The target was a ribonuclease H-like protein from Bacillariophyta, or possibly one domain of it.

Target sequence: MPNFNEVTLRFDGSCKPNPGVGGSGYVIFNTKTEKTIIEGHYYVGEKCTKNVAEYFGLIAGLKHFKKCPYTAGHLNIEGDSELMIPPSKWTINDQVKYRTNVHRLKPLLERVINLLKDCHGGQKSASFSFARIDRRFNVRADALANDARYEENHGSQDLYDEGDGDDEY

Starting binder sequence: GSIMYLRIPGRDPSRGPPLVAVVERDDDGGTTTYNAAVFQRDPADPRRWHLRAVLPRVSSLDDLVAEVRRRV

Here is the predicted structure of the unmutated complex.
């Protein structure tokens, strides 16, 4: 049996100016009780965009979840960005059509996909969903992302997200 | 690399809403390949999407659609 029936990961990125210094934040909590299980932040870099910082928030959150001792029946992934996949602009009444858009965030999306595969194959979560949420519900992740920006040159670690970094608990 | 979205009609409407593939196109070495993550919208919550499959890399969009239909 999983440790939790359902958990929610919320993430955010902060980049001020944009482009510029970027930080990322995430929180994972029990969906029913809203009690925080895991949270953290990550300094992204000095030449970052808002979209990149947002992806790093999700990546850092998933890496932490992958390494933690907890398991879930379902992981909800939520952010307040228009970059939430799949397309956030679809309505209930969308027609069945092929749609294509070109997007240049390939390496970051690949990392997200691989982390989801690892979490599923490692039995960290049986299933996943994604949703866009109102920023009013993303206050903690936003705060953590902003904090990460201000810690950049004093406590920054090597790049957790350079493809081979293992996070420690 | 680039990312595009493909809406893949379901073969059986009783199986829920159509699928959406978030497709990664890669033109490395003069050869174009694709992989994808496949999602389906929650029937009760239109802002929520469920991950249904992550596909292996294939050499055409037709092969990608066939792989989606085989797995989902």
């Amino acid at each position: 049996m999983p440790n939790f029936n359902e958990v929610t990961l919320r993430f955010d990125g902060s980049c001020k100016p944009n482009p510029g210094v970027g930080g990322s934040g995430y929180v994972i909590f029990n969906t029913k009780t809203e009690k925080t299980i895991i949270e953290g932040h990550y300094y992204v870099g000095e030449k970052c965009t808002k979209n990149v910082a947002e992806y790093f928030g999700l990546i850092a959150g998933l890496k932490h979840f992958k390494k933690c001792p907890y398991t879930a029946g379902h992981l909800n992934i939520e952010g307040d960005s228009e970059l939430m996949i799949p397309p956030s602009k679809w309505t209930i009444n969308d027609q069945v059509k092929y749609r294509t858009n070109v997007h240049r965030l390939k390496p970051l999306l690949e990392r997200v996909i691989n982390l989801l595969k690892d979490c599923h194959g490692g039995q960290k979560s049986a299933s996943f969903s994604f949703a866009r949420i109102d920023r009013r519900f993303n206050v903690r992740a936003d705060a953590l992302a902003n904090d990460a920006r201000y810690e950049e040159n004093h406590g920054s670690q090597d790049l957790y997200d350079e493809g081979d970094g293992d996070d420690e608990y | 690399g680039s990312i595009m979205y493909l809406r893949i009609p379901g073969r059986d409407p009783s199986r829920g809403p159509p699928l959406v593939a978030v497709v990664e196109r890669d033109d490395d070495g003069g050869t174009t390949t694709y992989n994808a993550a496949v999602f389906q919208r929650d029937p009760a919550d239109p802002r929520r999407w469920h991950l249904r499959a992550v596909l292996p890399r294939v050499s055409s969009l037709d092969d990608l659609v066939a792989e989606v239909r085989r797995r989902v």

All structures and binding outcomes described here were computed predictions, not measurements.

The first trial, F39R with R41W, was a likely setback, predicted to weaken binding. Binder Phe39 had rested against target Phe130, while Arg41 had only grazed target Thr91. The variant could not be placed reliably on the target. Trading an aromatic partner for a charge may have been costly, but the new tryptophan could also have been responsible.

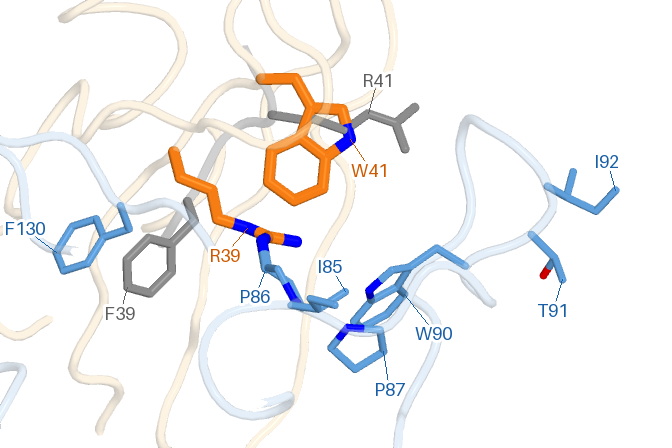
R41W and F39R near target Trp90, Thr91 and Phe130, with old side chains gray, new ones orange and target residues blue. Each close-up shows one of several predicted models, with close polar atoms joined by dashes; the text goes by what most predictions agree on, which may be fewer bonds.

If Y5E was made, the prediction ran, the binder would bind about equally well. Tyr5, in the binder's first strand, had lain against target Pro87 and Asn101. Glutamate met target Trp90 instead, and binder Trp49 picked up Pro87, which perhaps compensated. The starting design remained the incumbent, the best so far.

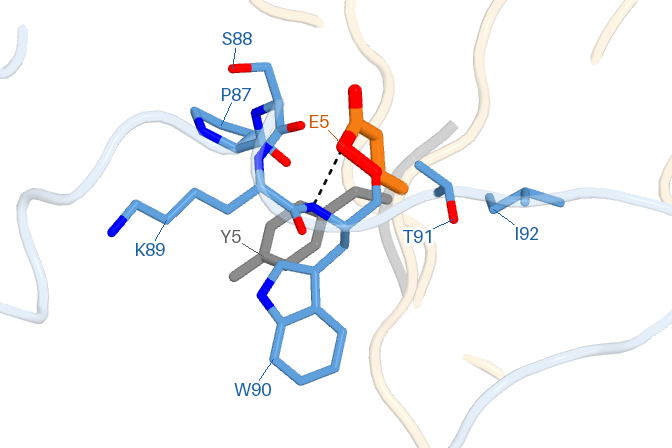
Y5E near target Pro87, Trp90 and Thr91, with the old binder overlaid on the new pose.

With Y5F, the binder's modelled hold was essentially unchanged. The ring, now without its hydroxyl, sat against target Pro86 and Trp90. Aromatic rings suit proline and tryptophan surfaces, but these contacts brought no evident advantage, and tyrosine stayed.

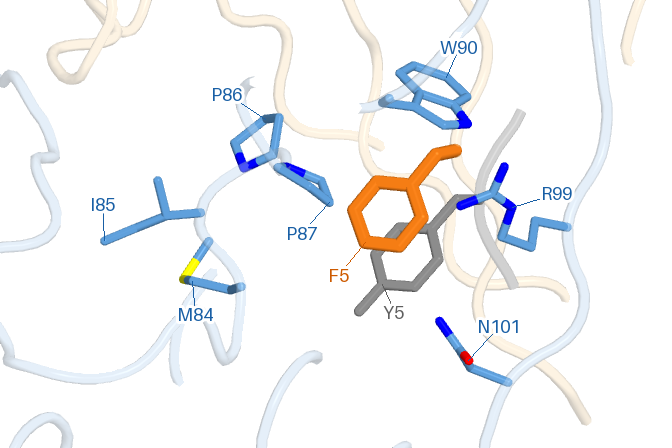
Y5F among target Pro86, Pro87, Trp90 and Asn101.

With E24D and R48P in place, the binder was predicted to fall far short of the incumbent. Arg48, in its fourth strand, had formed a salt bridge with target Glu78 and hydrogen bonds with Asn76 and Ser129. Binder Glu24 had lain near the similarly charged target Glu110. No dependable pose emerged. Proline cannot replace arginine's polar interactions and fits strands poorly, making it the likelier cause, though it was not tested alone.

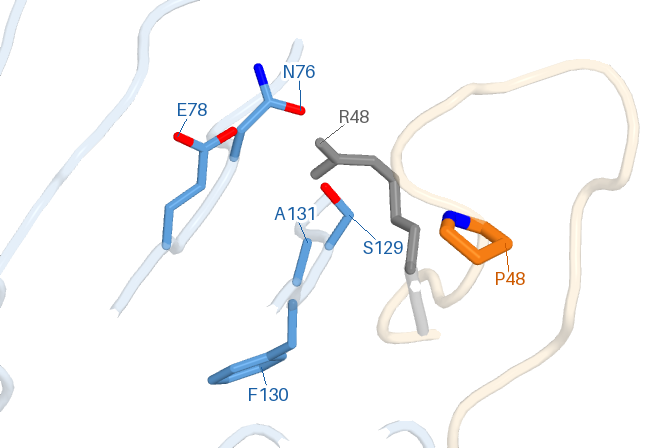
R48P near target Asn76, Glu78 and Ser129.

The interaction made by the L51Q variant lost much of its predicted strength. Binder Leu51 had packed against target Phe128 while their backbones hydrogen-bonded, and with glutamine the binder's placement became uncertain. This lone edit suggested that the strand pairing needed a hydrophobic side chain to support it.

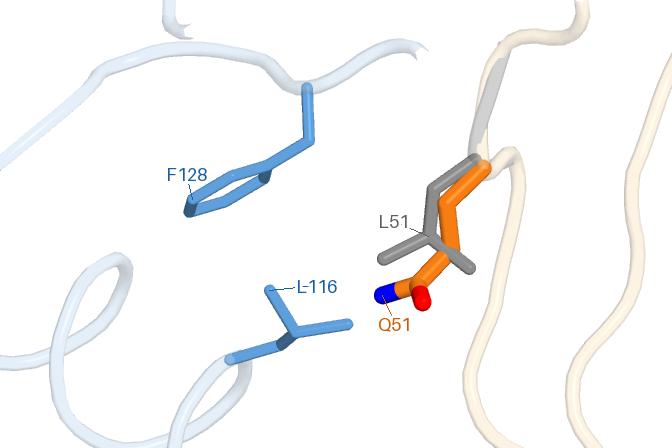
L51Q near target Leu116 and Phe128, with the variant overlaid on the earlier pose.

G1M with R7S was probably a wash for predicted binding. Binder residue 1 only brushed target Lys106 in either form. Arg7 had touched target Trp90 and Asp94, hydrogen-bonding to the latter's backbone, whereas serine met Thr91. Arginine's reach seemed dispensable in this pose, and the incumbent stood.

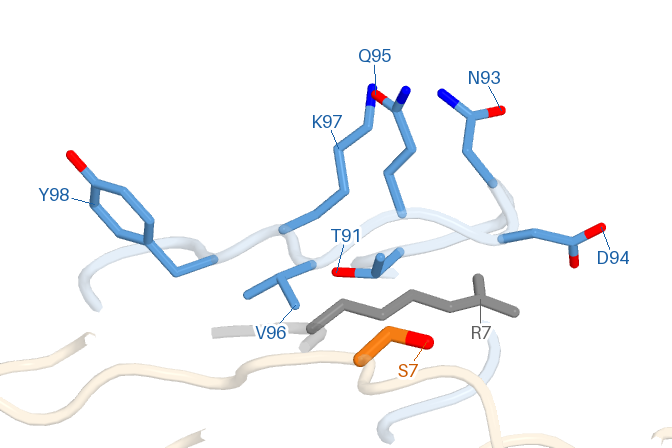
R7S near target Thr91, Asp94 and Val96.

If N35D was made, the binder was expected to bind better. Asn35, in its third strand, had made no lasting contact, and aspartate lay near target Glu110, a like-charge pairing that did not explain the gain. The pose shifted, however. Binder Ile3 reached target Leu105, Met4 reached Arg99 and Val23 reached Lys106, while some earlier first-strand contacts dissolved. The benefit may have come from this repositioning, and the variant became the incumbent.

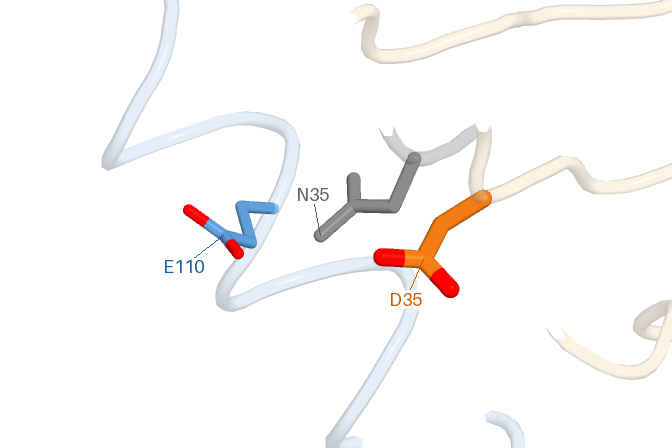
N35D beside target Glu110.

With R47D and P56Q, the computed hold tightened. Binder loop residue 47 only skimmed target Phe130, Ala131 and Arg132, before and after, although aspartate removed a positive charge near that arginine. Pro56 had made no consistent contact, but glutamine hydrogen-bonded to target Asn114 and lay against Lys117, extending the fourth strand's grip along a target helix. Either edit could have contributed, and both were carried forward.

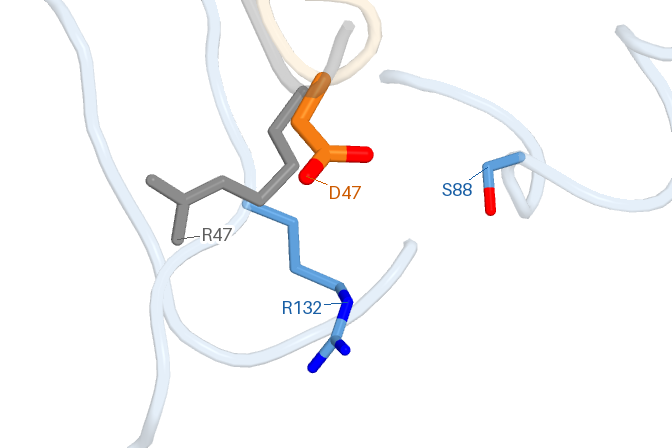
R47D near target Ser88 and Arg132.

With E24A and R48Y in place, the modelled binder badly underperformed the incumbent. Binder Glu24 had by now only fleeting contact with target Arg99 and Lys106, whereas Arg48 still engaged Asn76, Glu78 and Ser129. The variant found no convincing pose. Tyrosine suits strands but cannot form the salt bridge, which pointed to a need for arginine's chemistry, although position 24 had again changed too.

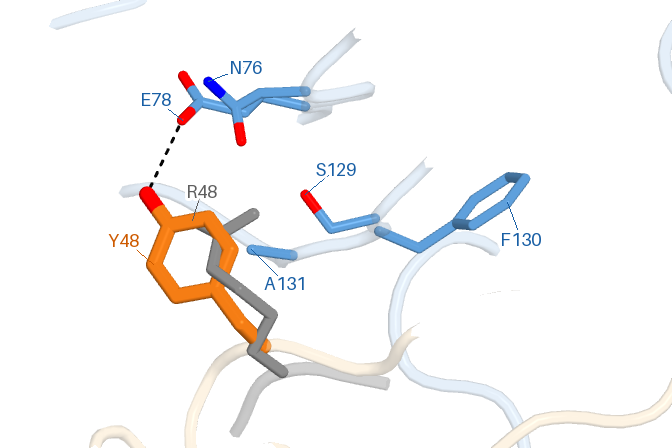
R48Y near target Asn76, Glu78 and Ser129.

The interaction made by the M4F and R7L variant was far weaker in prediction. Binder Met4 had rested on target Arg99, and Arg7 had touched Asp94 and hydrogen-bonded to the Thr91 backbone. No trustworthy arrangement remained. A rigid ring may have fitted poorly at position 4, or leucine may have been unsuited to polar surroundings that had earlier tolerated serine.

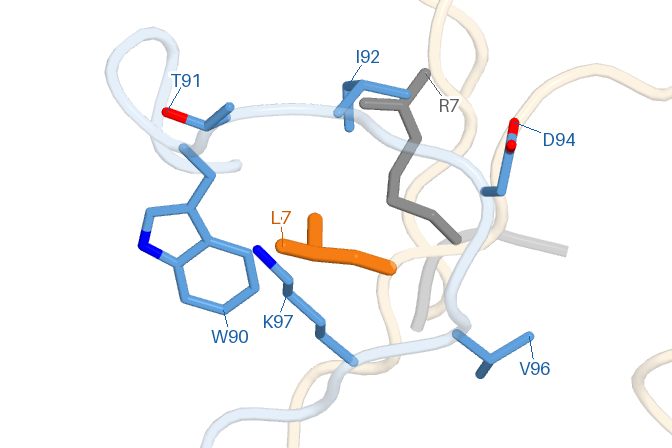
R7L near target Thr91, Asp94 and Lys97.

I3V with Q56P was likely a large setback, by the computed outcome. Binder Ile3 had nestled among target Thr100, Leu105, Lys106 and Leu109, with a backbone hydrogen bond to Thr100. The shorter valine kept only Leu109, and proline gave up the contacts with target Asn114 and Lys117. The pose moved, and binder Tyr5 lost its backbone bond to target Tyr98. Both edits removed contacts, so neither could be singled out.

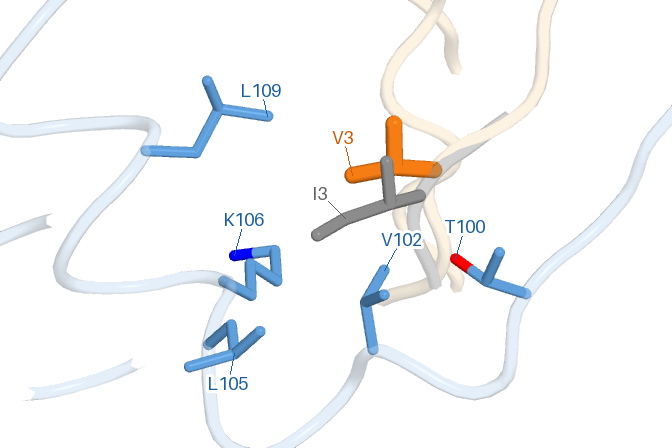
I3V among target Thr100, Leu105, Lys106 and Leu109.

If D26R was made, predicted binding would be much worse. Neither side chain at this position in the binder's second strand held a stable contact, so any effect was presumably indirect. The pose shifted, bringing binder Glu24 against the negative target Glu110 and separating Ile3 from target Thr100. A new salt bridge from binder Asp35 to target Lys117 evidently did not compensate.

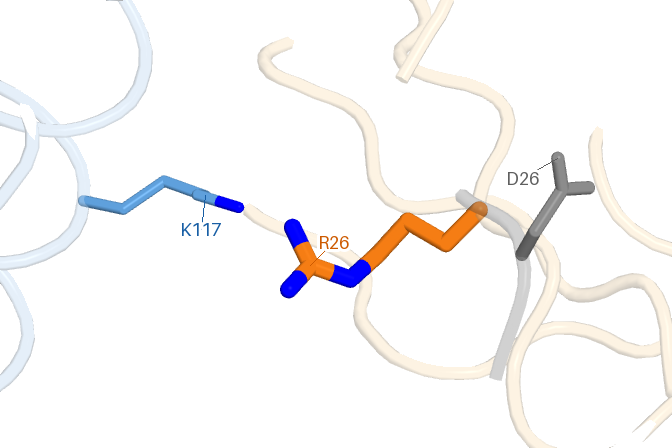
D26R with target Lys117, the old binder overlaid on the new pose.

With G1M and Y5E, the modelled hold loosened greatly. Methionine only grazed target Lys106 and Glu110. In this incumbent, binder Tyr5 had packed against target Pro86 and Tyr98 and hydrogen-bonded to the backbones of Leu83 and Tyr98. Glutamate touched only Trp90, and the binder shifted. Tyrosine had been replaceable in the starting pose, but may have mattered more once it was so closely engaged.

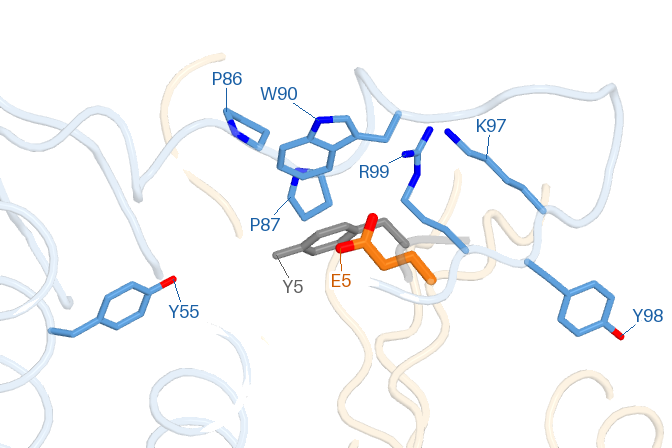
Y5E near target Pro86, Trp90 and Tyr98.

With V23K and V54L in place, the binder appeared in the prediction to trail the incumbent by a wide margin. Binder Val23 had sat against Lys106, Leu109 and Glu110 on a target helix. Lysine formed a salt bridge with Glu110 but left the other residues, and binder Ile3 lost target Thr100 and Leu105. Leu54 met target Lys117 as valine had. The charge pair seemed a poor exchange for compact hydrophobic packing.

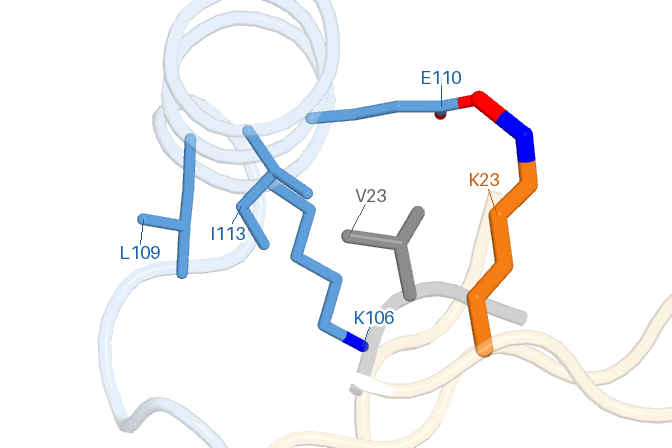
V23K facing target Lys106, Leu109 and Glu110.

The interaction made by the V23K and A37W variant lost a great deal of predicted strength. This time binder Lys23 lay near the positive target Lys106. Trp37 leaned on target Ile113, which alanine had scarcely reached, but the pose shifted and binder Ile3 again left target Thr100. The edit shared with the previous trial cast suspicion on lysine, though tryptophan's bulk may have contributed.

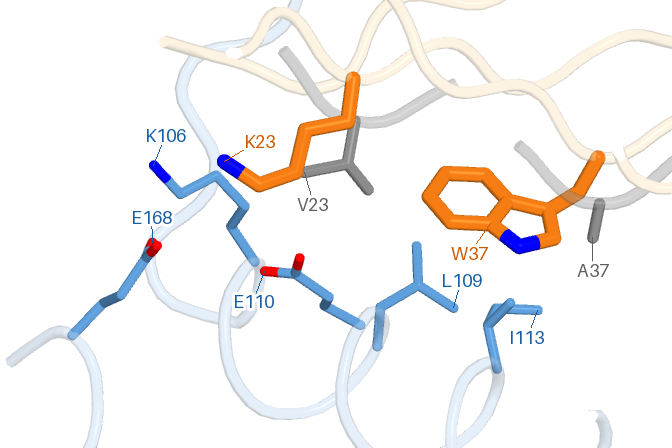
V23K and A37W near target Lys106, Leu109, Glu110 and Ile113.

E24V with D26R was a likely improvement in modelled binding. Where binder Glu24 had been peripheral, valine settled against target Lys106, Leu109 and Glu110, and Arg26 now lay against Glu110. The first strand changed partners, with Gly1 and Ile3 making backbone hydrogen bonds to target Asn101 and Arg99. Since D26R alone had fared badly, valine apparently changed the result, plausibly by removing the repulsion with Glu110 and supplying a nonpolar surface. E24V was never tried alone, and the pair became the incumbent.

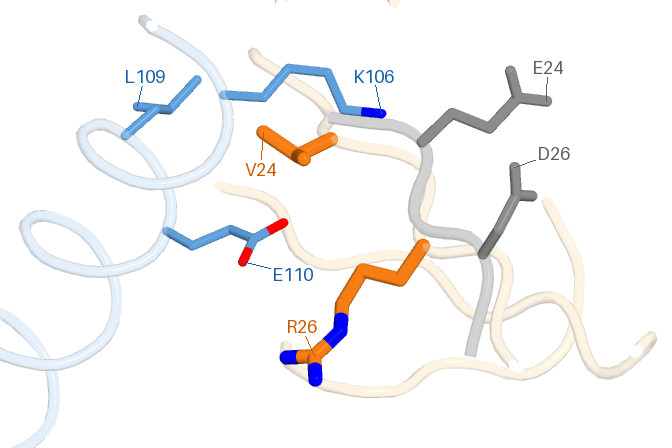
E24V and D26R near target Lys106, Leu109 and Glu110, with the old binder overlaid on the new pose.

If G1M and Y5E were made on this background, the binder was expected to bind worse. Binder Tyr5 had been surrounded by target Pro86, Pro87, Trp90, Lys97 and Arg99, with a backbone bond to Lys97, but glutamate touched only Thr91. Met1 exchanged glycine's bond to target Asn101 for a hydrogen bond to Lys106 and packing along that helix. Those additions, and a salt bridge from binder Arg26 to target Glu110, apparently fell short of replacing the lost contacts.

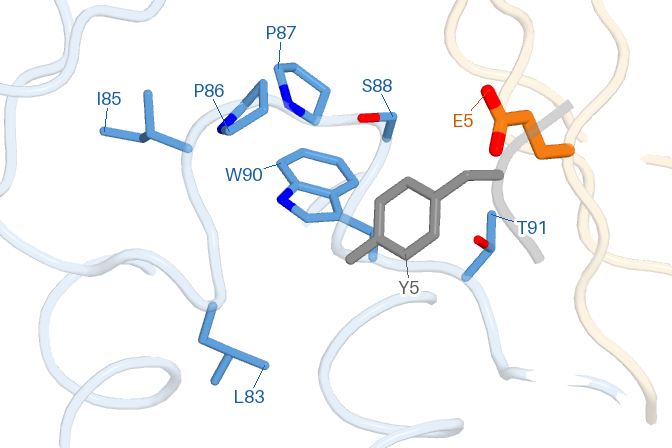
Y5E near target Pro86, Pro87, Trp90 and Thr91.

With Y5E and P17G, the predicted hold slackened sharply. Binder loop residue 17 made no persistent contact in either form. Glu5 merely brushed target Pro87, Lys97 and Tyr98, and the backbone bonds of binder Gly1 and Ile3 disappeared. Glycine may have loosened the loop, but the recurring losses with Y5E suggested that the ring helped seat the first strand in the later poses.

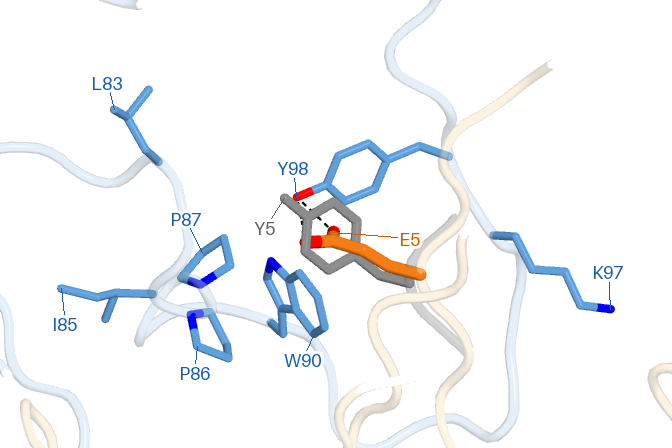
Y5E near target Pro87, Trp90, Lys97 and Tyr98.

The best design overall carried E24V, D26R, N35D, R47D and P56Q. It was predicted to bind far better than the starting design, with a confidently modelled interface.

Final binder sequence: GSIMYLRIPGRDPSRGPPLVAVVVRRDDGGTTTYDAAVFQRDPADPDRWHLRAVLQRVSSLDDLVAEVRRRV

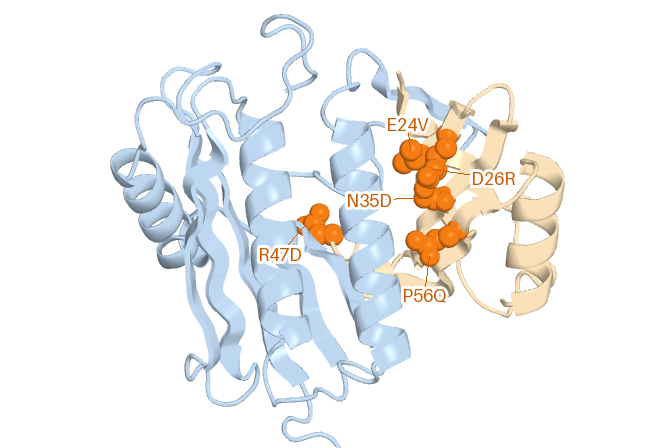
The whole final complex, with the target pale blue, the binder pale orange and side chains that differ from the start as orange spheres.

The predictions favored a binder that paired with the target's backbone in two places. Its fourth strand ran beside target Phe128 and Phe130, supported by hydrophobic Leu51, Trp49 and neighboring Phe39. Positive Arg48 engaged target Glu78, Asn76 and Ser129, and negative Asp47 finally formed a salt bridge with Arg132. Its first strand followed target Gln95 through Asn101, with Ile3 against Val102 and Leu109 and aromatic Tyr5 against Pro86, Pro87 and Trp90.

Along the target helix from Lys106 to Lys117, the predictions favored compact nonpolar residues at binder positions 23 and 24, arginine at 26 when accompanied by Val24, and a hydrogen-bonding glutamine at 56 for target Asn114. Asp35 also helped, for reasons its own contacts left unclear.

The clearest things to avoid were glutamine at binder position 51 and arginine at 26 while Glu24 remained. On the less certain evidence of paired edits, the predictions also disfavored replacing Arg48 or Phe39, placing lysine at 23, shortening Ile3, combining Phe4 with Leu7, and putting glutamate at 5 once the first strand had paired with the target.